Side-chain changes in a minibinder against UFC1

A tyrosine stood in the middle of our site, on a helix of ubiquitin-fold modifier-conjugating enzyme 1, or UFC1. Hydrophobic side chains stretched from it toward a neighboring strand, and charged ones ringed the patch. Facing them was a minibinder of 64 residues. All structures and binding changes here came from computation, not from the lab.

The target sequence was: MADEATRRVVSEIPVLKTNAGPRDRELWVQRLKEEYQSLIRYVENNKNADNDWFRLESNKEGTRWFGKCWYIHDLLKYEFDIEFDIPITYPTTAPEIAVPELDGKTAKMYRGGKICLTDHFKPLWARNVPKFGLAHLMALGLGPWLAVEIPDLIQKGVIQHKEKCNQ

The binder began as: SKTTMDKPQRLMILRWLKHFVDMGVTYEDFKEMGLSDKNIEDVKAFIENGGKVDDGDWILDFKQ

This is the structural model for those sequences.
Amino acid sequence: MADEATRRVVSEIPVLKTNAGPRDRELWVQRLKEEYQSLIRYVENNKNADNDWFRLESNKEGTRWFGKCWYIHDLLKYEFDIEFDIPITYPTTAPEIAVPELDGKTAKMYRGGKICLTDHFKPLWARNVPKFGLAHLMALGLGPWLAVEIPDLIQKGVIQHKEKCNQ
Amino acid sequence: SKTTMDKPQRLMILRWLKHFVDMGVTYEDFKEMGLSDKNIEDVKAFIENGGKVDDGDWILDFKQ
Repeated sequence: MADEATRRVVSEIPVLKTNAGPRDRELWVQRLKEEYQSLIRYVENNKNADNDWFRLESNKEGTRWFGKCWYIHDLLKYEFDIEFDIPITYPTTAPEIAVPELDGKTAKMYRGGKICLTDHFKPLWARNVPKFGLAHLMALGLGPWLAVEIPDLIQKGVIQHKEKCNQ
Repeated sequence: SKTTMDKPQRLMILRWLKHFVDMGVTYEDFKEMGLSDKNIEDVKAFIENGGKVDDGDWILDFKQ
């Protein structure tokens, strides 16, 4: 998580302030405000950089999240469904992102398709509680994981592209 | 800042903002958060329209 591009992306994502999880009623609502503001800024930055690589939605309570992500490799676009639950101990504990379509296809994945992030992710997240949120999880967790794993899975012939990149 | 969003992005962002309304966040709160008056009207219309939007690009004007 130390490359120059990752550091630049992190510096552009607003940090969060409210140390609250799903059980904290009104403070959870305040935390969700910060999460959506941070996500909107990250989406704006990605759109402006021509790197619109994910969509996320949540249930009404903001406790179950789901969406899609895309990875472009050699002008081919790969698409994956993603999902995660907000843990009771959030934001102390980062959510575990699942990519169910890839379950059992890589060693960098736990049972149920939950991605196994780099050895440095948990300490980095812990040092930044409560400042890191879901946008940081995408930028520092899922994004880098895709960049390492998807090229390898393609080389092994394990996954197929969704469509050709129009760029 | 102003960002042009395509239809899937607009739906995603408007659904996020609707969740705020469902949680009791007010339109004055949106203004304090930096959402433009135009976009606040877009949220109201989205809710009144049953979560549907027209085709075409949408400008998000969010002052953060």

That tyrosine was the target's Y36, and its hydrophobic neighbors included L32, L39, I40 and L56. The binder laid its first helix across them, while its two strands and second helix met the edges. We will take the variants in order, comparing each with the parent sequence, meaning the best design up to that point.

The W16→K variant's predicted affinity sank below that of the parent sequence. The binder's tryptophan had rested against the target's Y36, L39, I40 and L56 and made a hydrogen bond to the L56 backbone. With lysine, the binder could not be placed reliably, presumably because a flexible, charged chain was a poor substitute for a broad ring among hydrophobic neighbors. Tryptophan stayed.

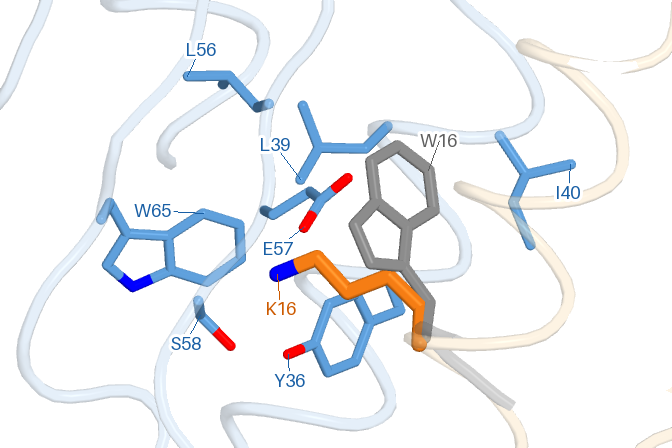
W16→K is laid onto the earlier design's pose, with the old side chain gray, the new one orange, and target residues including Y36, L39, I40 and L56 blue. Each close-up shows one of several predicted models, with close polar atoms joined by dashes; a bond that most other predictions lack is treated as absent in the text.

Under F62→L, computed affinity for the target went up. Phenylalanine, on the binder's second strand, had touched the target's Q37 and I40, whereas leucine leaned on R41. Elsewhere, binder T3 gained a hydrogen bond to target N48 and binder I13 reached target I40, although binder H19 let go of target S58 and K60. The smaller side chain may have let the binder settle more comfortably along the target helix. Leucine was carried forward.

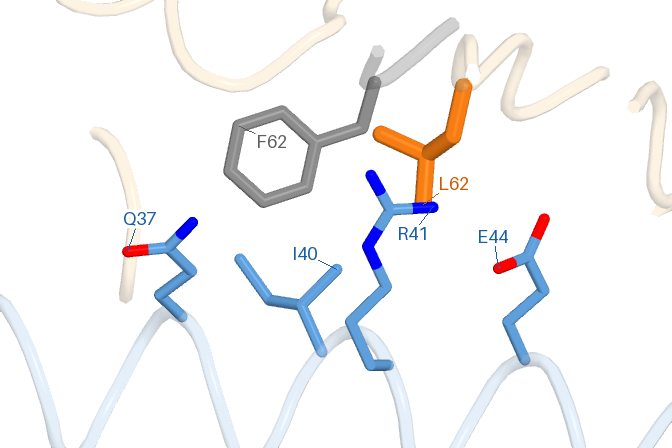
F62→L is shown with target Q37, I40, R41 and E44.

The next entry, Q9→T, was a predicted improvement on the parent sequence. Glutamine, early in the binder's first helix, had hydrogen-bonded to the target's K47 and D52. Threonine only grazed that area, but binder H19 recovered its contacts with target S58 and K60. Exposed hydrogen bonds compete with water and are often worth little, so trading these for a better seated helix may have paid. Threonine joined the parent sequence.

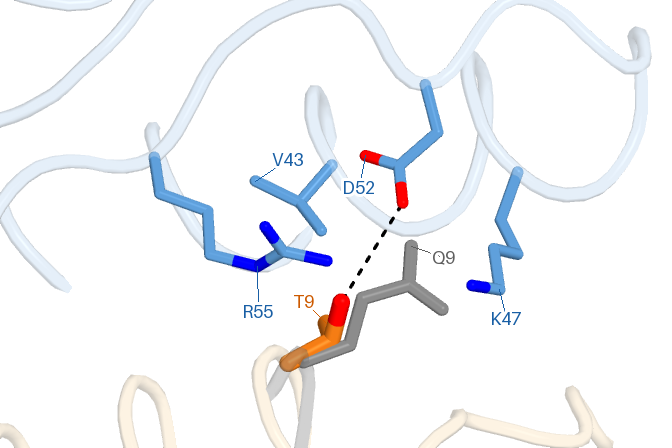
Q9→T is shown with target V43, K47, D52 and R55.

The modelled effect of L60→P on binding was strongly negative. Leucine, on the binder's second strand, had merely brushed target I40, and proline made no lasting contact. The binder's first helix gained contacts with target Y36 and W65, but its S1 and T3 lost their hydrogen bonds to target E44. Proline lacks the backbone NH used in strand pairing, so it may have distorted the binder's small sheet. Leucine remained.

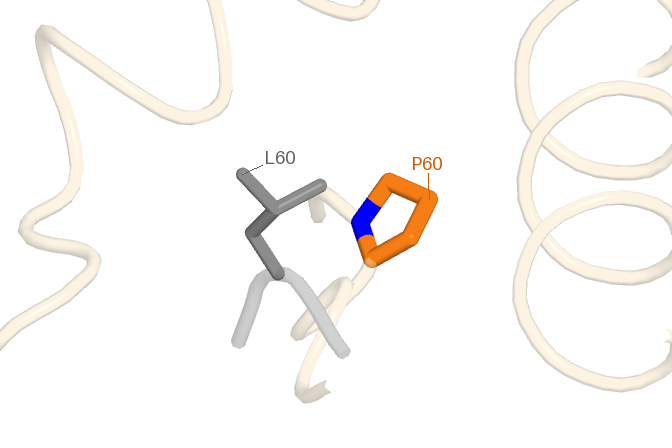
L60→P is shown with the old binder laid onto the new pose and no target residue near enough to draw.

Introduced into the binder, D6→E severely compromised the expected affinity. This loop aspartate had formed salt bridges with the target's K47 and R55 while lying near the negatively charged D52. Glutamate kept the charge, yet no dependable bound arrangement emerged. Among such closely spaced charges, one extra methylene may have upset the balance of attraction and repulsion. The change was dropped.

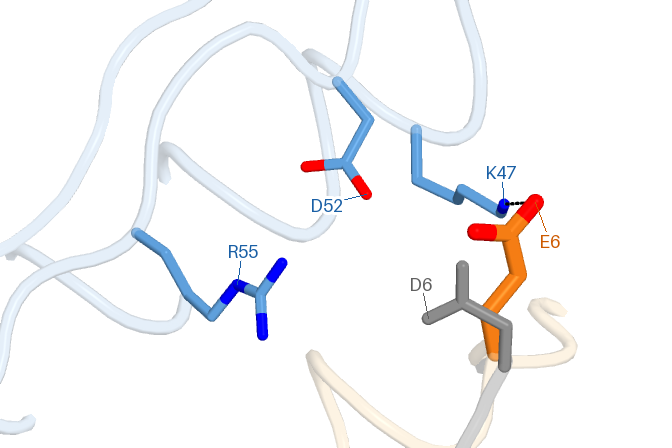
D6→E appears beside target K47, D52 and R55.

When the binder carried W16→F, its predicted affinity fell steeply. Phenylalanine kept tryptophan's hydrophobic partners and also reached target W65, but it could not donate the hydrogen bond to the target's L56 backbone. Binder M5, P8 and L62 also lost contacts around the rim. Together with the lysine result, this suggested that the pocket favored both the size and the ring NH of tryptophan, which was retained.

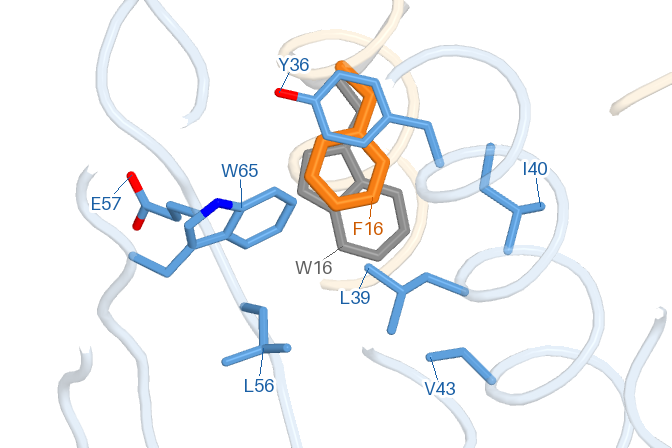
W16→F sits among target residues including Y36, L39, I40, L56 and W65.

The H19→Y variant's computed affinity dropped far below that of the parent sequence. Histidine, on the binder's first helix, had lain against the target's Y36 and K60 and hydrogen-bonded to the S58 backbone. Tyrosine kept the S58 and K60 interactions and exchanged Y36 for N59. The longer ring may have fitted less well, though so modest a shift hardly explained so large a loss. Histidine stayed.

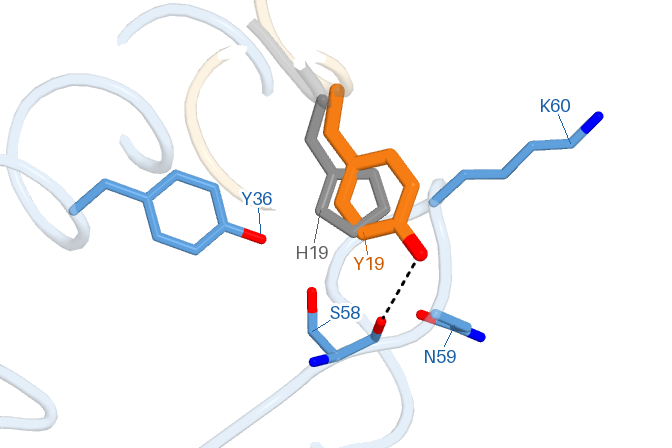
H19→Y is shown with target Y36, S58, N59 and K60.

Under T3→W, predicted affinity went down sharply. Threonine, on the binder's first strand, had hydrogen-bonded to the target's E44 and N48 and nestled against K47. The tryptophan variant had no trustworthy placement. A small hydroxyl-bearing side chain probably suited this polar end of the target helix, where a bulky ring could not reproduce the same bonds. Threonine was kept.

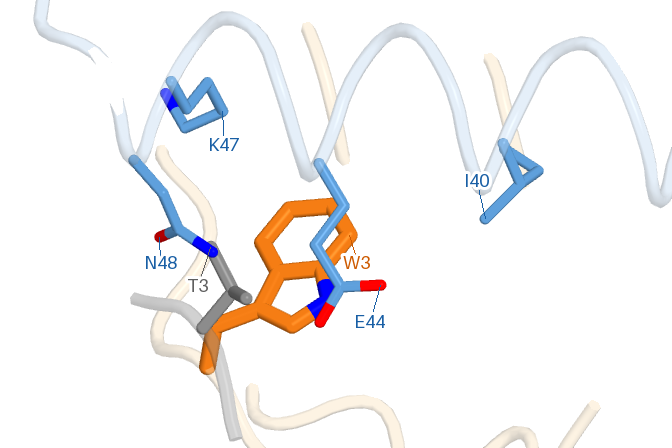
T3→W appears with target I40, E44, K47 and N48.

The entry for M5→L was a large regression in modelled binding. Methionine, also on the binder's first strand, had stretched along the target's E44 and K47, while leucine reached only K47. Target R41 gained a hydrogen bond from binder S1 but lost the one to the backbone of binder K63. Leucine's branched, nonpolar tip may have sat awkwardly here, although the contacts did not settle the cause. Methionine remained.

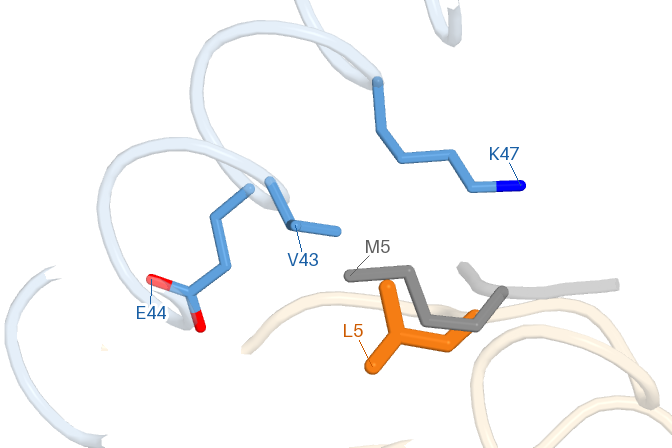
M5→L is shown with target V43, E44 and K47.

The predicted effect of M12→R on binding was heavily negative. From the binder's first helix, methionine had fitted against the target's V43, R55 and L56. With arginine, the complex had no well-defined arrangement. A likely reason was that a positive charge had been pushed into a partly hydrophobic spot, right beside the target's own R55. The parent sequence was unchanged.

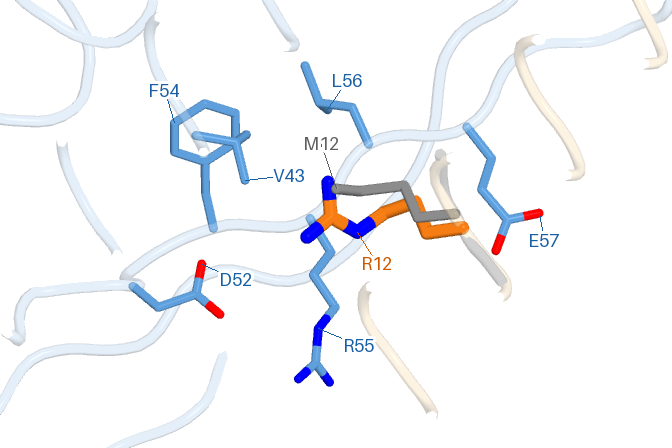
M12→R is shown among target residues including V43, R55 and L56.

Introduced into the binder, F20→L gave a greatly improved predicted affinity. At this first-helix position, both side chains touched the same target residues, L32, K33 and Y36. The gains came nearby, where binder L17 met target I40 and binder M33 met the target's K33. As at position 62, replacing a rigid ring with a smaller aliphatic group may have allowed the surrounding surfaces to close up. This leucine was carried forward too.

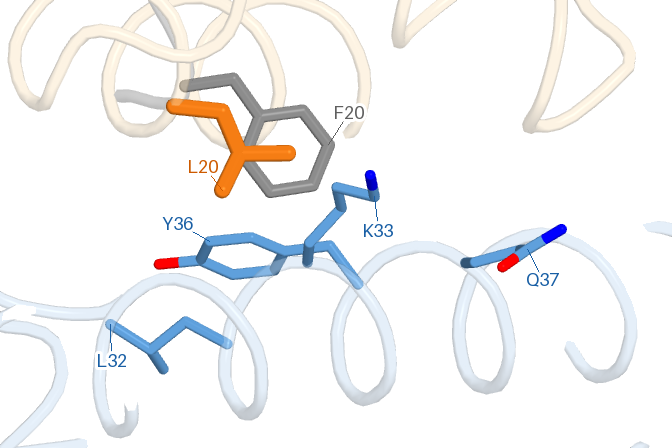
F20→L appears with target L32, K33, Y36 and Q37.

When the binder carried R15→K, its expected affinity held about steady. Arginine, on the first helix, had made a salt bridge with target E57, and lysine found no consistent partner. Other contacts shifted: binder T9 gained a hydrogen bond to target D52, and binder H19 moved its bond from target S58 to Y36. The salt bridge seemed either dispensable or readily compensated. With no clear gain, arginine stayed.

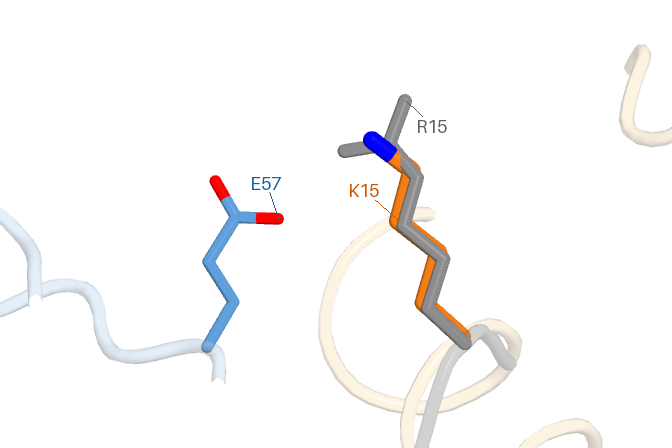
R15→K is shown beside target E57.

The L62→K variant's modelled affinity fell below that of the parent sequence. The binder's leucine by now lay against both I40 and R41 of the target, and lysine held on to neither. Binder S1 also lost its hydrogen bond to target E44. A positive charge presumably offered little to I40 and was unwelcome beside R41, so of the side chains seen here, the medium-sized hydrophobic one fared best. Leucine was retained.

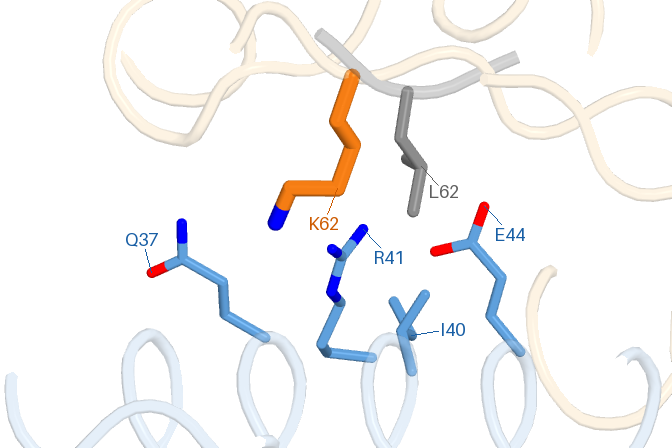
L62→K is shown with target Q37, I40, R41 and E44.

Under M5→R, computed affinity went down a long way. Arginine replaced methionine's contacts along the target's E44 and K47 with a salt bridge to E44, which might sound attractive. However, binder S1 and T3 both lost their hydrogen bonds to that same glutamate. The new side chain may have taken a partner away from its neighbors at a net cost. The change was set aside.

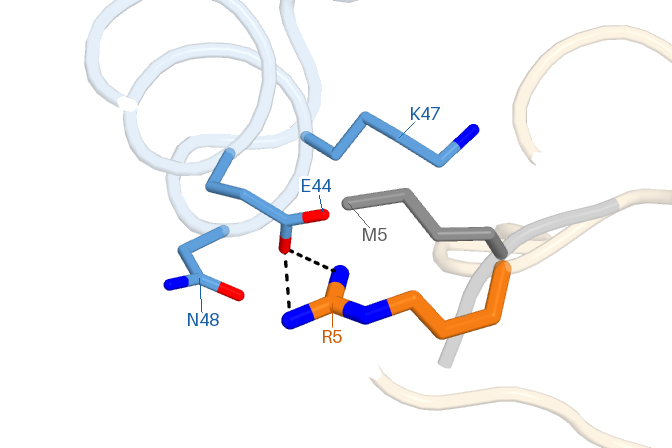
M5→R appears with target E44, K47 and N48.

The entry for M5→Q showed essentially no change in predicted binding. Glutamine touched target K47 but not E44, binder T3 lost its hydrogen bonds to target E44 and N48, and binder L60 gained contact with target I40. Losing contacts with E44 therefore could not by itself explain the leucine and arginine results. Perhaps this position preferred a flexible, uncharged chain of about methionine's length. Methionine stayed in the parent sequence.

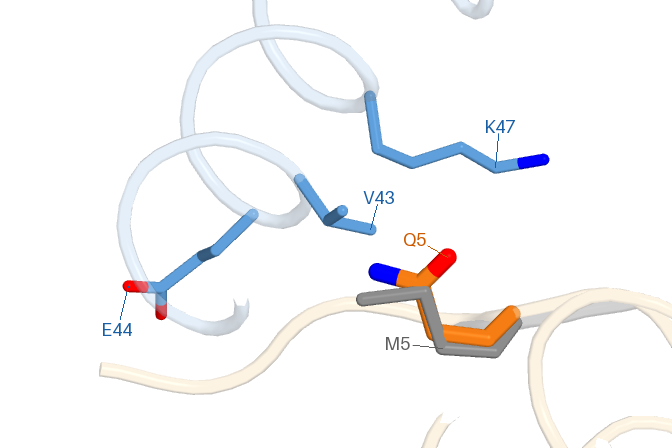
M5→Q is shown with target V43, E44 and K47.

The computed effect of K63→E on binding was neutral. This loop residue near the binder's end hydrogen-bonded to target R41 through its backbone, and glutamate did the same. Reversing the charge probably mattered little because the side chain took no part in that bond. Lysine was kept.

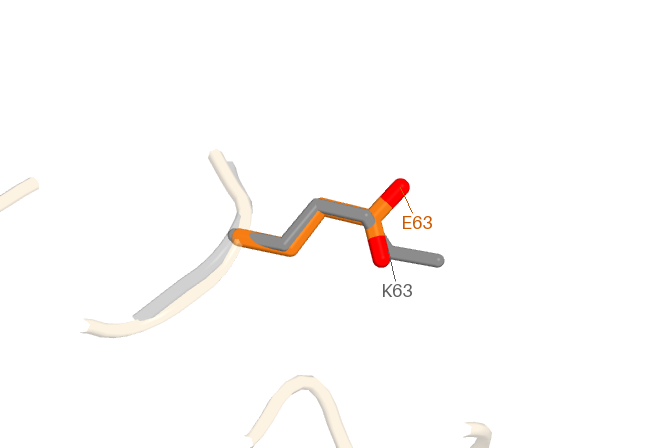
K63→E is shown with no target residue close enough to draw.

Introduced into the binder, M23→L left predicted affinity about where it was. Methionine, at the far end of the first helix, had touched the target's V29, L32 and E61, while leucine reached only V29. The salt bridge from binder R15 to target E57 disappeared, but binder T9 and H19 gained hydrogen bonds to target D52 and Y36, respectively. Gains and losses may have cancelled, or this edge may have contributed little. Methionine remained.

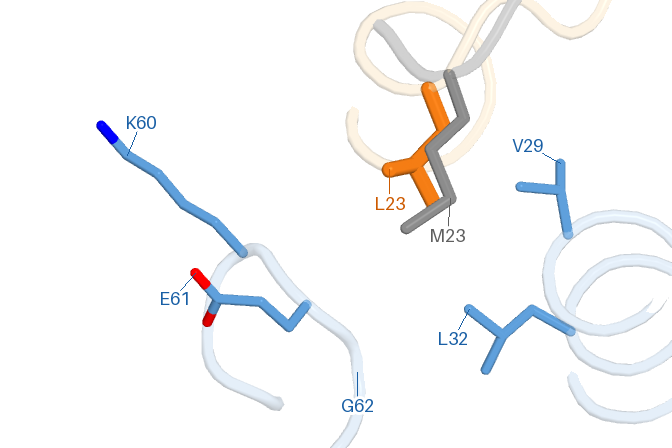
M23→L appears with target residues including V29, L32 and E61.

When the binder carried M23→G, its modelled affinity again held roughly steady. Glycine kept only a glancing contact with target V29, and binder H19 slipped away from target Y36. Since removing the whole side chain made so little difference, methionine's contacts here probably supplied little of the predicted binding. The parent sequence stood.

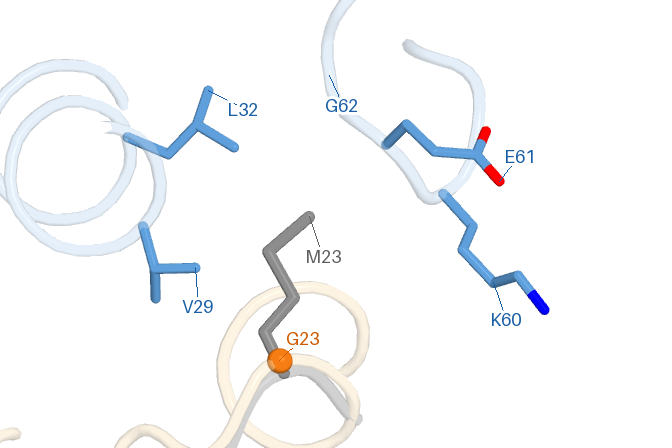
M23→G appears with target residues including V29, L32 and E61.

The best design overall thus combined F62→L, Q9→T and F20→L. Its predicted binding was far better than that of the starting design, and its interface was modelled with confidence.

Its sequence was: SKTTMDKPTRLMILRWLKHLVDMGVTYEDFKEMGLSDKNIEDVKAFIENGGKVDDGDWILDLKQ

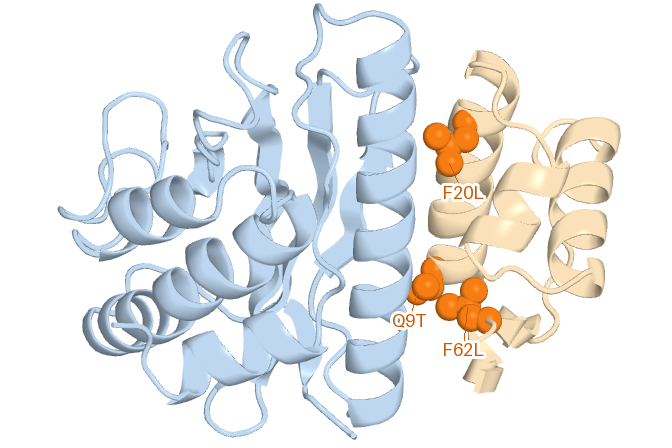
The whole final complex is shown with the target pale blue, the binder pale orange, and side chains that differ from the start as orange spheres.

So what did this target want from a binder? At the center, the predictions favored a helix presenting tryptophan at 16, covering the target's Y36, L39, I40 and L56 and bonding to the L56 backbone, flanked by methionine at 12 and histidine at 19. They preferred leucine to phenylalanine at binder positions 20 and 62, and threonine to glutamine at 9. Toward the target's E44, K47 and N48, they favored a small hydrogen-bonding threonine at binder position 3, methionine or glutamine at 5, and the short aspartate at 6.

The predictions argued against positive charge at binder positions 5, 12, 16 and 62, a bulky ring at 3, and proline in the strand at 60. Even the mild-looking M5→L, D6→E, W16→F and H19→Y were costly, whereas positions 15, 23 and 63 tolerated the changes tried. On this evidence, the favored binder kept its central tryptophan, surrounded it with hydrophobic side chains of moderate size, and matched the polar rim near target K47 in length as well as charge.